Edits to a minibinder against a DprA-like protein

The target is DprA-like DNA processing chain A from Mycobacterium virus Wildcat.

Target sequence: MRVLISGSRNWPSFRMVQNILNDAYWRAEEAGDLPLRVRHGNAPGADTCAAAWVRMAQRADWDVYNESFPAEWQHEGCTHPKGVRNGDWYCKAAGPLRNQRMLDHPGRIDEAHFFPAEDSRGTWDMWDRAEAAGIPCFNHGAER

Starting binder sequence: DSEKKKKLQKLIKEAQKILKKFKDEGKDPEDIEDFIEYLEDQIAEYFDDEEVQEEVNALMEIIVELEQMKIDLKFGDD

The two are predicted to dock like this:
Amino acid sequence: MRVLISGSRNWPSFRMVQNILNDAYWRAEEAGDLPLRVRHGNAPGADTCAAAWVRMAQRADWDVYNESFPAEWQHEGCTHPKGVRNGDWYCKAAGPLRNQRMLDHPGRIDEAHFFPAEDSRGTWDMWDRAEAAGIPCFNHGAER
Amino acid sequence: DSEKKKKLQKLIKEAQKILKKFKDEGKDPEDIEDFIEYLEDQIAEYFDDEEVQEEVNALMEIIVELEQMKIDLKFGDD
Repeated sequence: MRVLISGSRNWPSFRMVQNILNDAYWRAEEAGDLPLRVRHGNAPGADTCAAAWVRMAQRADWDVYNESFPAEWQHEGCTHPKGVRNGDWYCKAAGPLRNQRMLDHPGRIDEAHFFPAEDSRGTWDMWDRAEAAGIPCFNHGAER
Repeated sequence: DSEKKKKLQKLIKEAQKILKKFKDEGKDPEDIEDFIEYLEDQIAEYFDDEEVQEEVNALMEIIVELEQMKIDLKFGDD
């Protein structure tokens, strides 16, 4: 079973992410669909909760795998619009490009679980892509 | 309270002090990672133990905060 996790960089509740991933794990076990593979963008907040959950689940001998897709803020040969932050340049499209790589990467995504806060433009970008790809999407945070 | 609950409550208090030290004195990513691994090793056997889930969750929130301290937010937001 493969689940996609996306959410606010300021998502405050590890427990909410844990509850969703625990539920997915036991549903996969019941269905004979282990391992559970957790795909995420490795951003702060919800993604870090998911990564930390996978590390702990693995230490507890659960049948889970981490699938990490960090954004490439300073990728070589960038032709996209650039911003400046903390005195250095970054690609303004790095987030959206990473979101598309998560879908383009091999392996069917069975469910997408979202943890948006009030100003979560990156989370809604991922939602729109996942929905357009026909992935079942579930919102556990703020409404759009 | 059980002995494992008391042990984990003591660990929470110690971990909160060390987290504050990392926040106040700056961040060495290798020292942060070593402390994360220590906490994970201490709580791994309790990951699905219903008796101590409040304590495990409190420690996991500290671990998440430590992981986020290692992340460079310099370039932008998702």

All structures and effects on binding described here are computed predictions, not measurements.

1. With tryptophan in place of the binder's Asn57, the binder is predicted to hold the target about as tightly as the starting design does. The asparagine, in helix 3, lies against the target's Arg15. The indole also reaches Phe14 and hydrogen-bonds to Gln18, without evident benefit, and the edit is dropped.

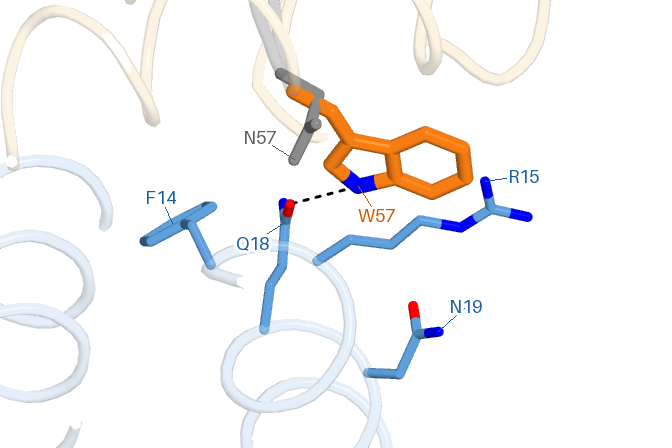
Tryptophan in place of Asn57 near target Phe14, Arg15 and Gln18, with the old side chain gray, the new one orange and target residues blue. The close-ups each come from a single predicted structure, whose polar contacts are dashed; the text follows the consensus of the predictions, so the two can differ.

2. Relative to the best design so far, tyrosine in place of the binder's C-terminal Asp78 strengthens the predicted interaction. The aspartate only grazes the target, whereas tyrosine settles against target Trp73, Arg85 and Tyr90 and hydrogen-bonds to Arg85. An aromatic ring with a polar tip plausibly suits this mixture of rings and charge. The edit is carried forward.

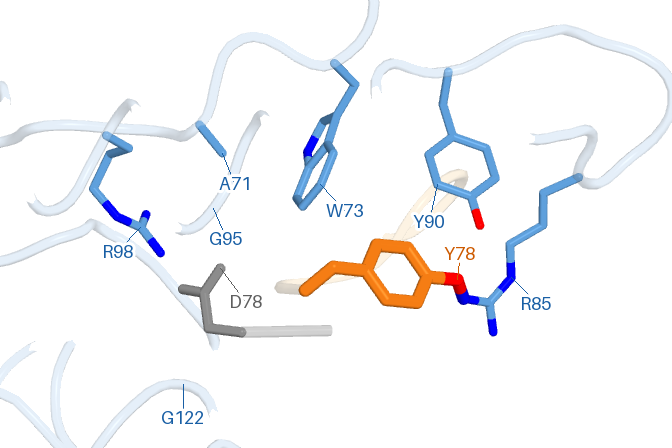
Tyrosine in place of Asp78, with target Trp73, Arg85 and Tyr90.

3. Alanine in place of Gln68, in the binder's helix 3, seems unfavorable to predicted binding. Glutamine rests on target Pro44 and Thr48 and hydrogen-bonds to the backbone of Gly45, while alanine merely brushes Pro44. The salt bridge from binder Glu33 to target Arg55 also disappears. These losses may matter in this design, and glutamine stays.

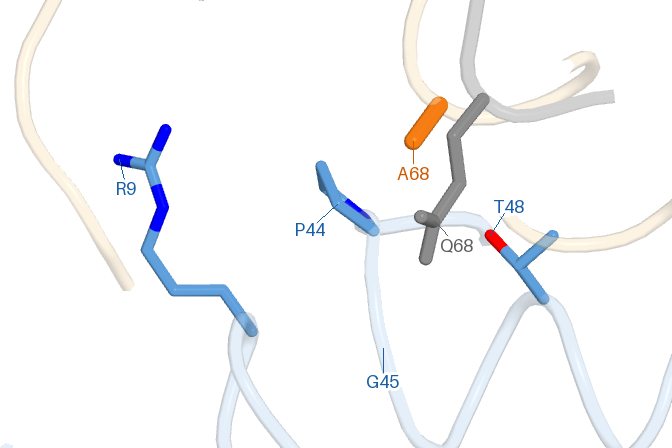
Alanine in place of Gln68, with target Pro44, Gly45 and Thr48.

4. With methionine in place of Asp48 and valine in place of Ile71, the binder's predicted affinity falls. Methionine, in the loop after helix 2, keeps the contact with target Trp62 and adds Trp26. The shorter valine, in helix 3, loses target Pro44, and binder Glu33 again parts from Arg55. Neither edit can be blamed individually, and the pair is discarded.

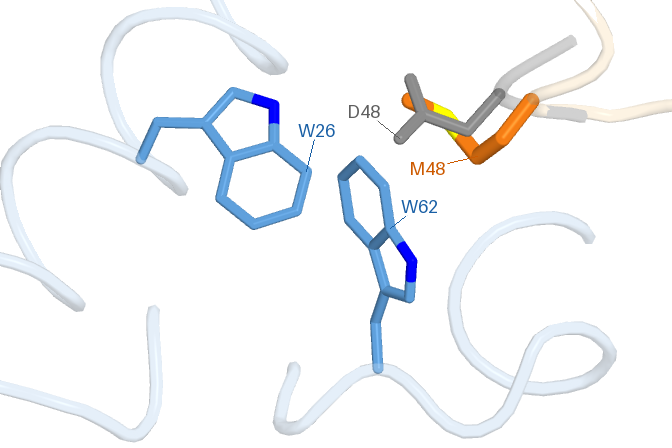
Methionine in place of Asp48, with target Trp26 and Trp62.

5. Benchmarked against the best design so far, a binder with lysine in place of Glu40 and leucine in place of Ala44 ranks far lower for predicted binding. In helix 2, Glu40 forms salt bridges with target Arg55 and Arg59; lysine forfeits them and brings a positive charge to this basic patch. Leucine adds target Ala60 to the existing Arg59 contact, but binder Phe47 loses target Trp53 and Ala60. Charge reversal is a likely cause, although crowding by leucine may contribute. Neither edit is kept.

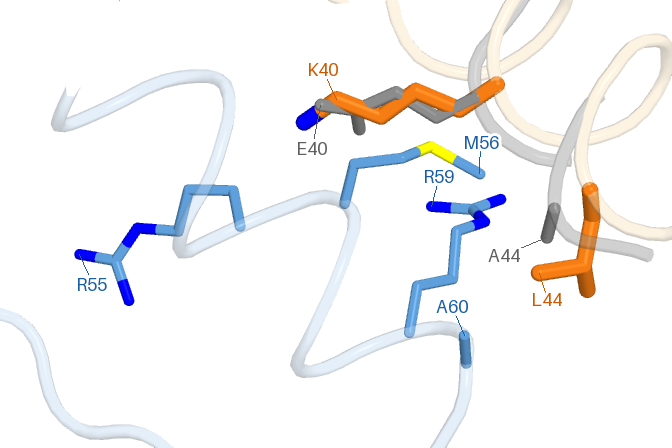
Lysine in place of Glu40 and leucine in place of Ala44, with target Arg55, Met56, Arg59 and Ala60.

6. With leucine in place of its Lys74, the binder is expected to hold the target far more loosely than the best design so far. The lysine, late in helix 3, forms a salt bridge with target Asp88 and a backbone hydrogen bond with Asn86. Leucine finds no lasting partner, and binder Ile71 and Leu73 leave target Pro44, suggesting that the lysine helps position this end of the helix. Lysine is retained.

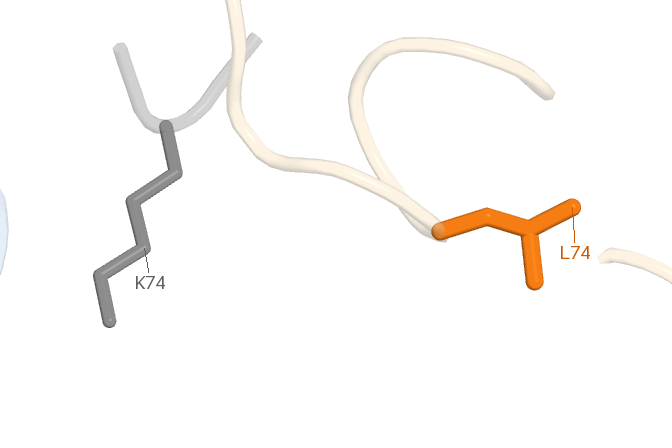
Leucine in place of Lys74, with the old binder laid onto the new pose and no target residue near enough to draw.

7. Glutamine in place of the binder's Glu61 makes the predicted interaction neither stronger nor weaker. Both of these helix 3 side chains hydrogen-bond to the backbone of target Phe14, and glutamine also bonds to that of Pro12. The negative charge appears dispensable, but the edit is not adopted.

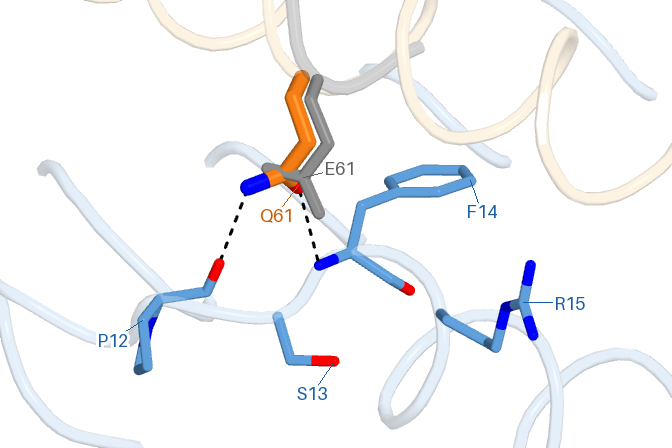
Glutamine in place of Glu61, with target Pro12 and Phe14.

8. Threonine in place of the binder's Asp28 seems inconsequential for predicted binding. Neither residue makes a persistent contact with the target from this loop, which probably explains the indifference. Aspartate stays.

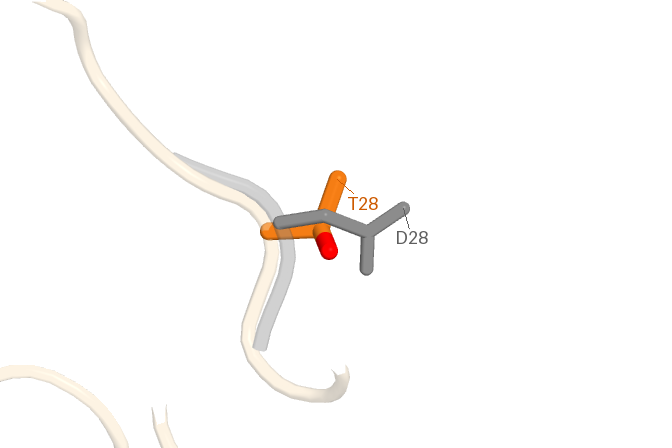
Threonine in place of Asp28, with no target residue near enough to draw.

9. With valine in place of Ala44 and methionine in place of Asp48, the binder's predicted affinity rises. Alanine touches only target Arg59, while valine also reaches Met56 and Ala60, the latter no longer touched by binder Phe47. Methionine keeps target Trp62 and adds Asn22. Nonpolar side chains plausibly cover this largely hydrophobic surface better, though methionine also featured in the weaker pair of trial 4 and neither edit is isolated. Both are carried forward.

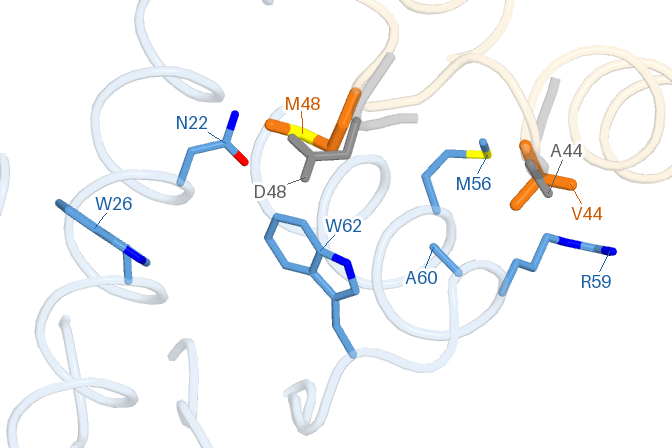
Valine in place of Ala44 and methionine in place of Asp48, with target Asn22, Met56, Arg59, Ala60 and Trp62.

10. A binder with leucine in place of Glu67, isoleucine in place of Asp72 and tyrosine in place of Phe75 ranks higher for predicted binding than the best design so far. All lie in helix 3. Leucine trades a salt bridge with target Arg55 for close contact with Thr48, Ala52 and Arg55. Isoleucine meets target Pro44, where aspartate had no partner, as binder Leu73 leaves it and Ile71 gains target Asn42 and Thr48. Tyrosine lies against target Pro70, away from the Trp73 and Tyr90 patch that phenylalanine occupied. Improved nonpolar contact may explain the gain, but credit cannot be divided. All three edits are kept.

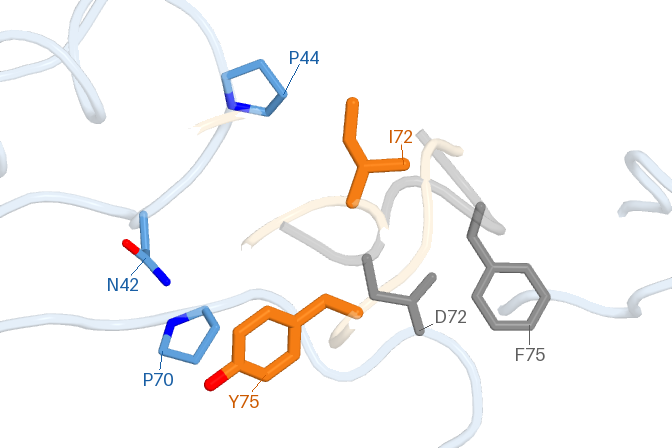
Tyrosine in place of Phe75 and isoleucine in place of Asp72, with target Asn42, Pro44 and Pro70 and the old binder laid onto the new pose.

11. With phenylalanine in place of Asn57, leucine in place of Val64 and glutamate in place of Tyr78, the binder is predicted to hold the target far more loosely. Phenylalanine adds target Phe14 and Gln18, and leucine adds Phe14 and Ala52 to valine's Thr48 and Cys49. Glutamate gains a salt bridge with target Arg9 but surrenders the tyrosine's contacts with Gln74, Asp88 and Tyr90, while binder Ile72 leaves Pro44. Given trial 2, losing the ring is the likeliest cause, although the other edits may contribute. The variant is discarded.

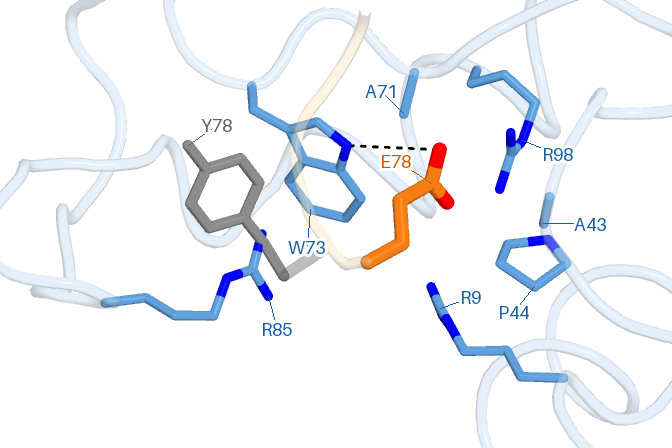
Glutamate in place of Tyr78, with target Arg9, Trp73 and Arg85.

12. Relative to the best design so far, isoleucine in place of the binder's Leu67 and alanine in place of its Gln68 leave the predicted interaction about as strong. Isoleucine keeps target Thr48 and Ala52 but loses Arg55, and alanine again gives up the hydrogen bond to Gly45. The contacts do not explain why this is tolerated here but not in trial 3; the value of Gln68 seems to depend on its surroundings. Neither edit is adopted.

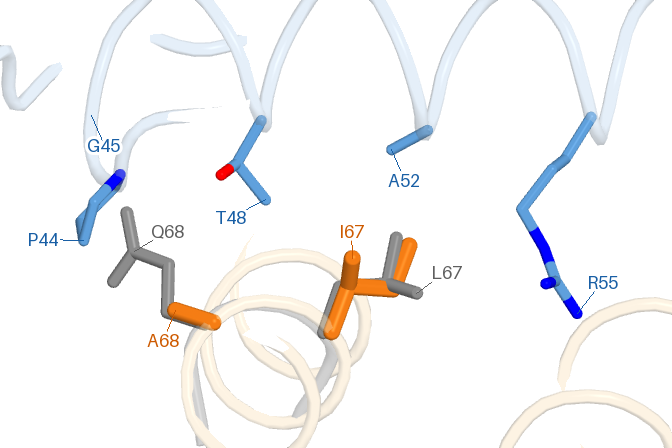
Isoleucine in place of Leu67 and alanine in place of Gln68, with target Pro44, Gly45, Thr48 and Ala52.

13. Glutamine in place of the binder's Glu40, together with phenylalanine in place of its Met60, seems inconsequential for predicted binding. Glutamine replaces the salt bridges with a hydrogen bond to target Arg55, and phenylalanine, in helix 3, meets the same Phe14, Ala52 and Met56 as methionine. Unless the edits offset each other, position 40 tolerates a neutral polar residue. The pair is set aside.

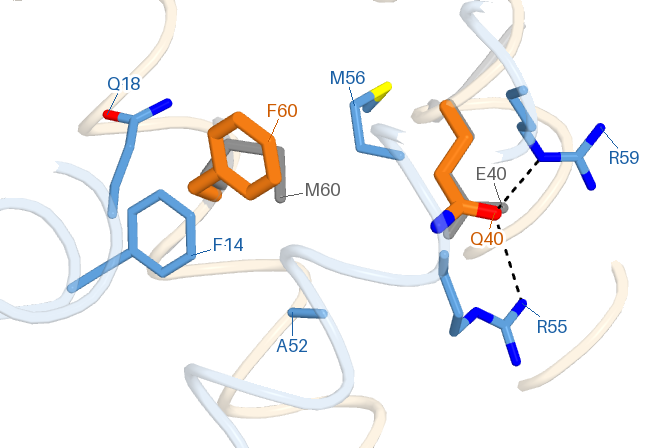
Glutamine in place of Glu40 and phenylalanine in place of Met60, with target Phe14, Ala52, Arg55, Met56 and Arg59.

14. With leucine in place of Glu61 and methionine in place of Leu67, the binder's predicted affinity stays about where it was. Leucine rests on target Phe14, which glutamate now only skims. Methionine adds target Ala51 to the existing contacts, while binder Ile72 loses Pro44. Position 67 appears to accept several nonpolar shapes. Neither edit is kept.

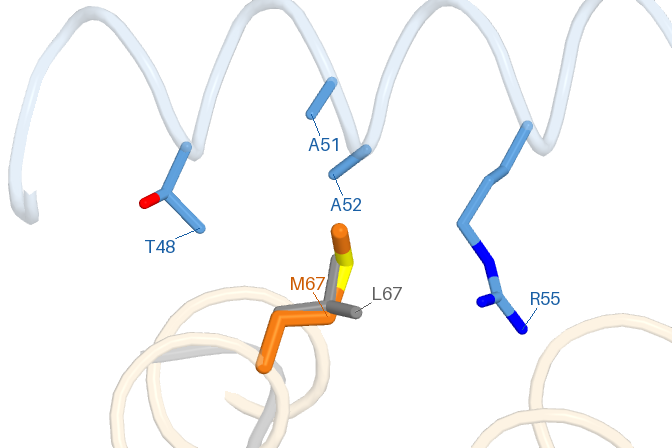
Methionine in place of Leu67, with target Thr48, Ala51, Ala52 and Arg55.

15. A binder with aspartate in place of Glu54 and isoleucine in place of Asn57 ranks about level with the best design so far for predicted binding. Aspartate, early in helix 3, turns a glancing contact with target Arg15 into a salt bridge, and isoleucine adds Phe14. As in trial 1, extra contact here brings no evident gain, and both edits are dropped.

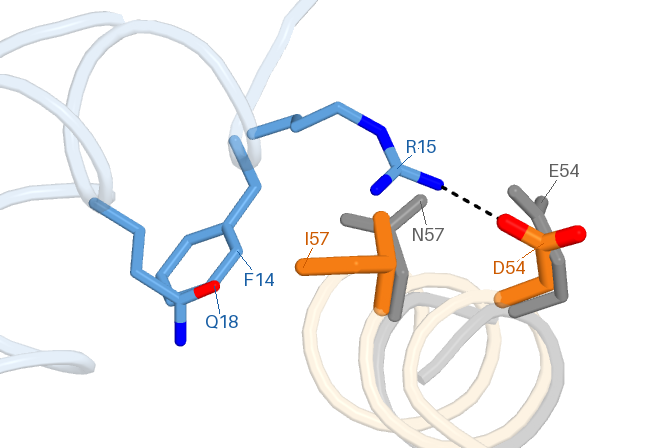
Isoleucine in place of Asn57 and aspartate in place of Glu54, with target Phe14 and Arg15.

16. With valine in place of Asn57, alanine in place of Leu59 and valine in place of Ile71, the binder is expected to hold the target about as tightly as the best design so far. Val57 preserves the contact with target Arg15, and neither residue at position 59 engages the target. Val71 keeps target Asn42 but loses Thr48, apparently at little cost in this setting. The edits are not adopted.

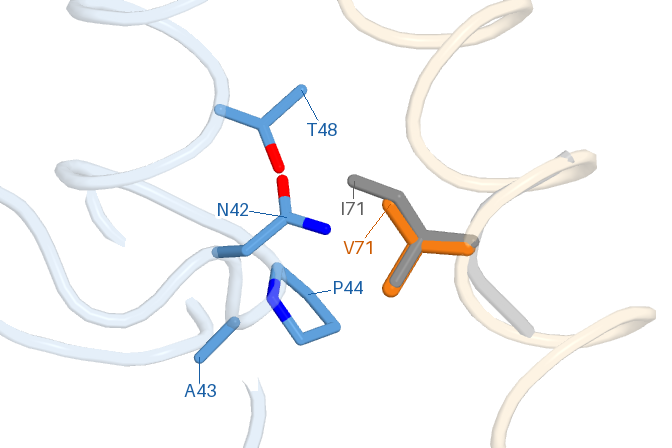
Valine in place of Ile71, with target Asn42 and Thr48.

The best design overall is that of trial 10, carrying Val44, Met48, Leu67, Ile72, Tyr75 and Tyr78. Its modelled interface is confident, and it is predicted to bind far better than the starting design.

Final binder sequence: DSEKKKKLQKLIKEAQKILKKFKDEGKDPEDIEDFIEYLEDQIVEYFMDEEVQEEVNALMEIIVELLQMKIILKYGDY

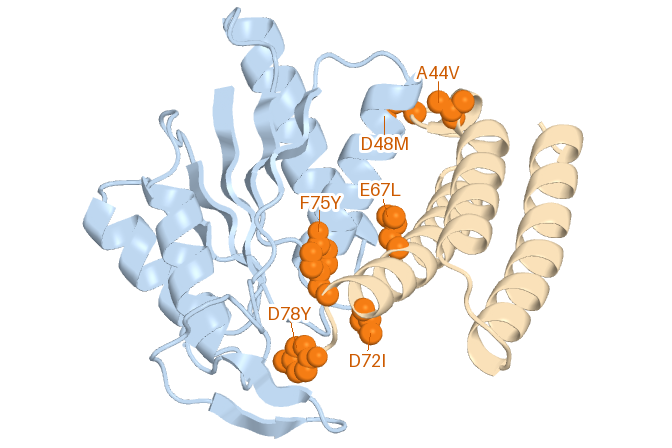
The final complex, with the target pale blue, the binder pale orange and side chains that differ from the start as orange spheres.

The predictions favor a nonpolar binder face bordered by acidic residues. Binder Ile43, Val44, Phe47 and Met48 cover the target surface from Met56 to Trp62, while Met60, Val64, Leu67, Ile71 and Ile72 run from target Phe14 and Ala52 to Asn42 and Pro44. Binder Glu33, Glu40 and Asp41 meet target Arg55 and Arg59, and Asp77 meets Arg9. The clearest single gain is tyrosine at binder position 78, beside target Trp73, Arg85 and Tyr90.

The predictions argue against an acid at binder position 78, lysine at 40 combined with leucine at 44, and leucine at 74, although Lys74 has no steady target contact in the final model. Gln68 is safer kept, even if its value varies. Added contacts from binder positions 54, 57 and 61 near target Phe14 and Arg15 offer no predicted gain in the variants tried.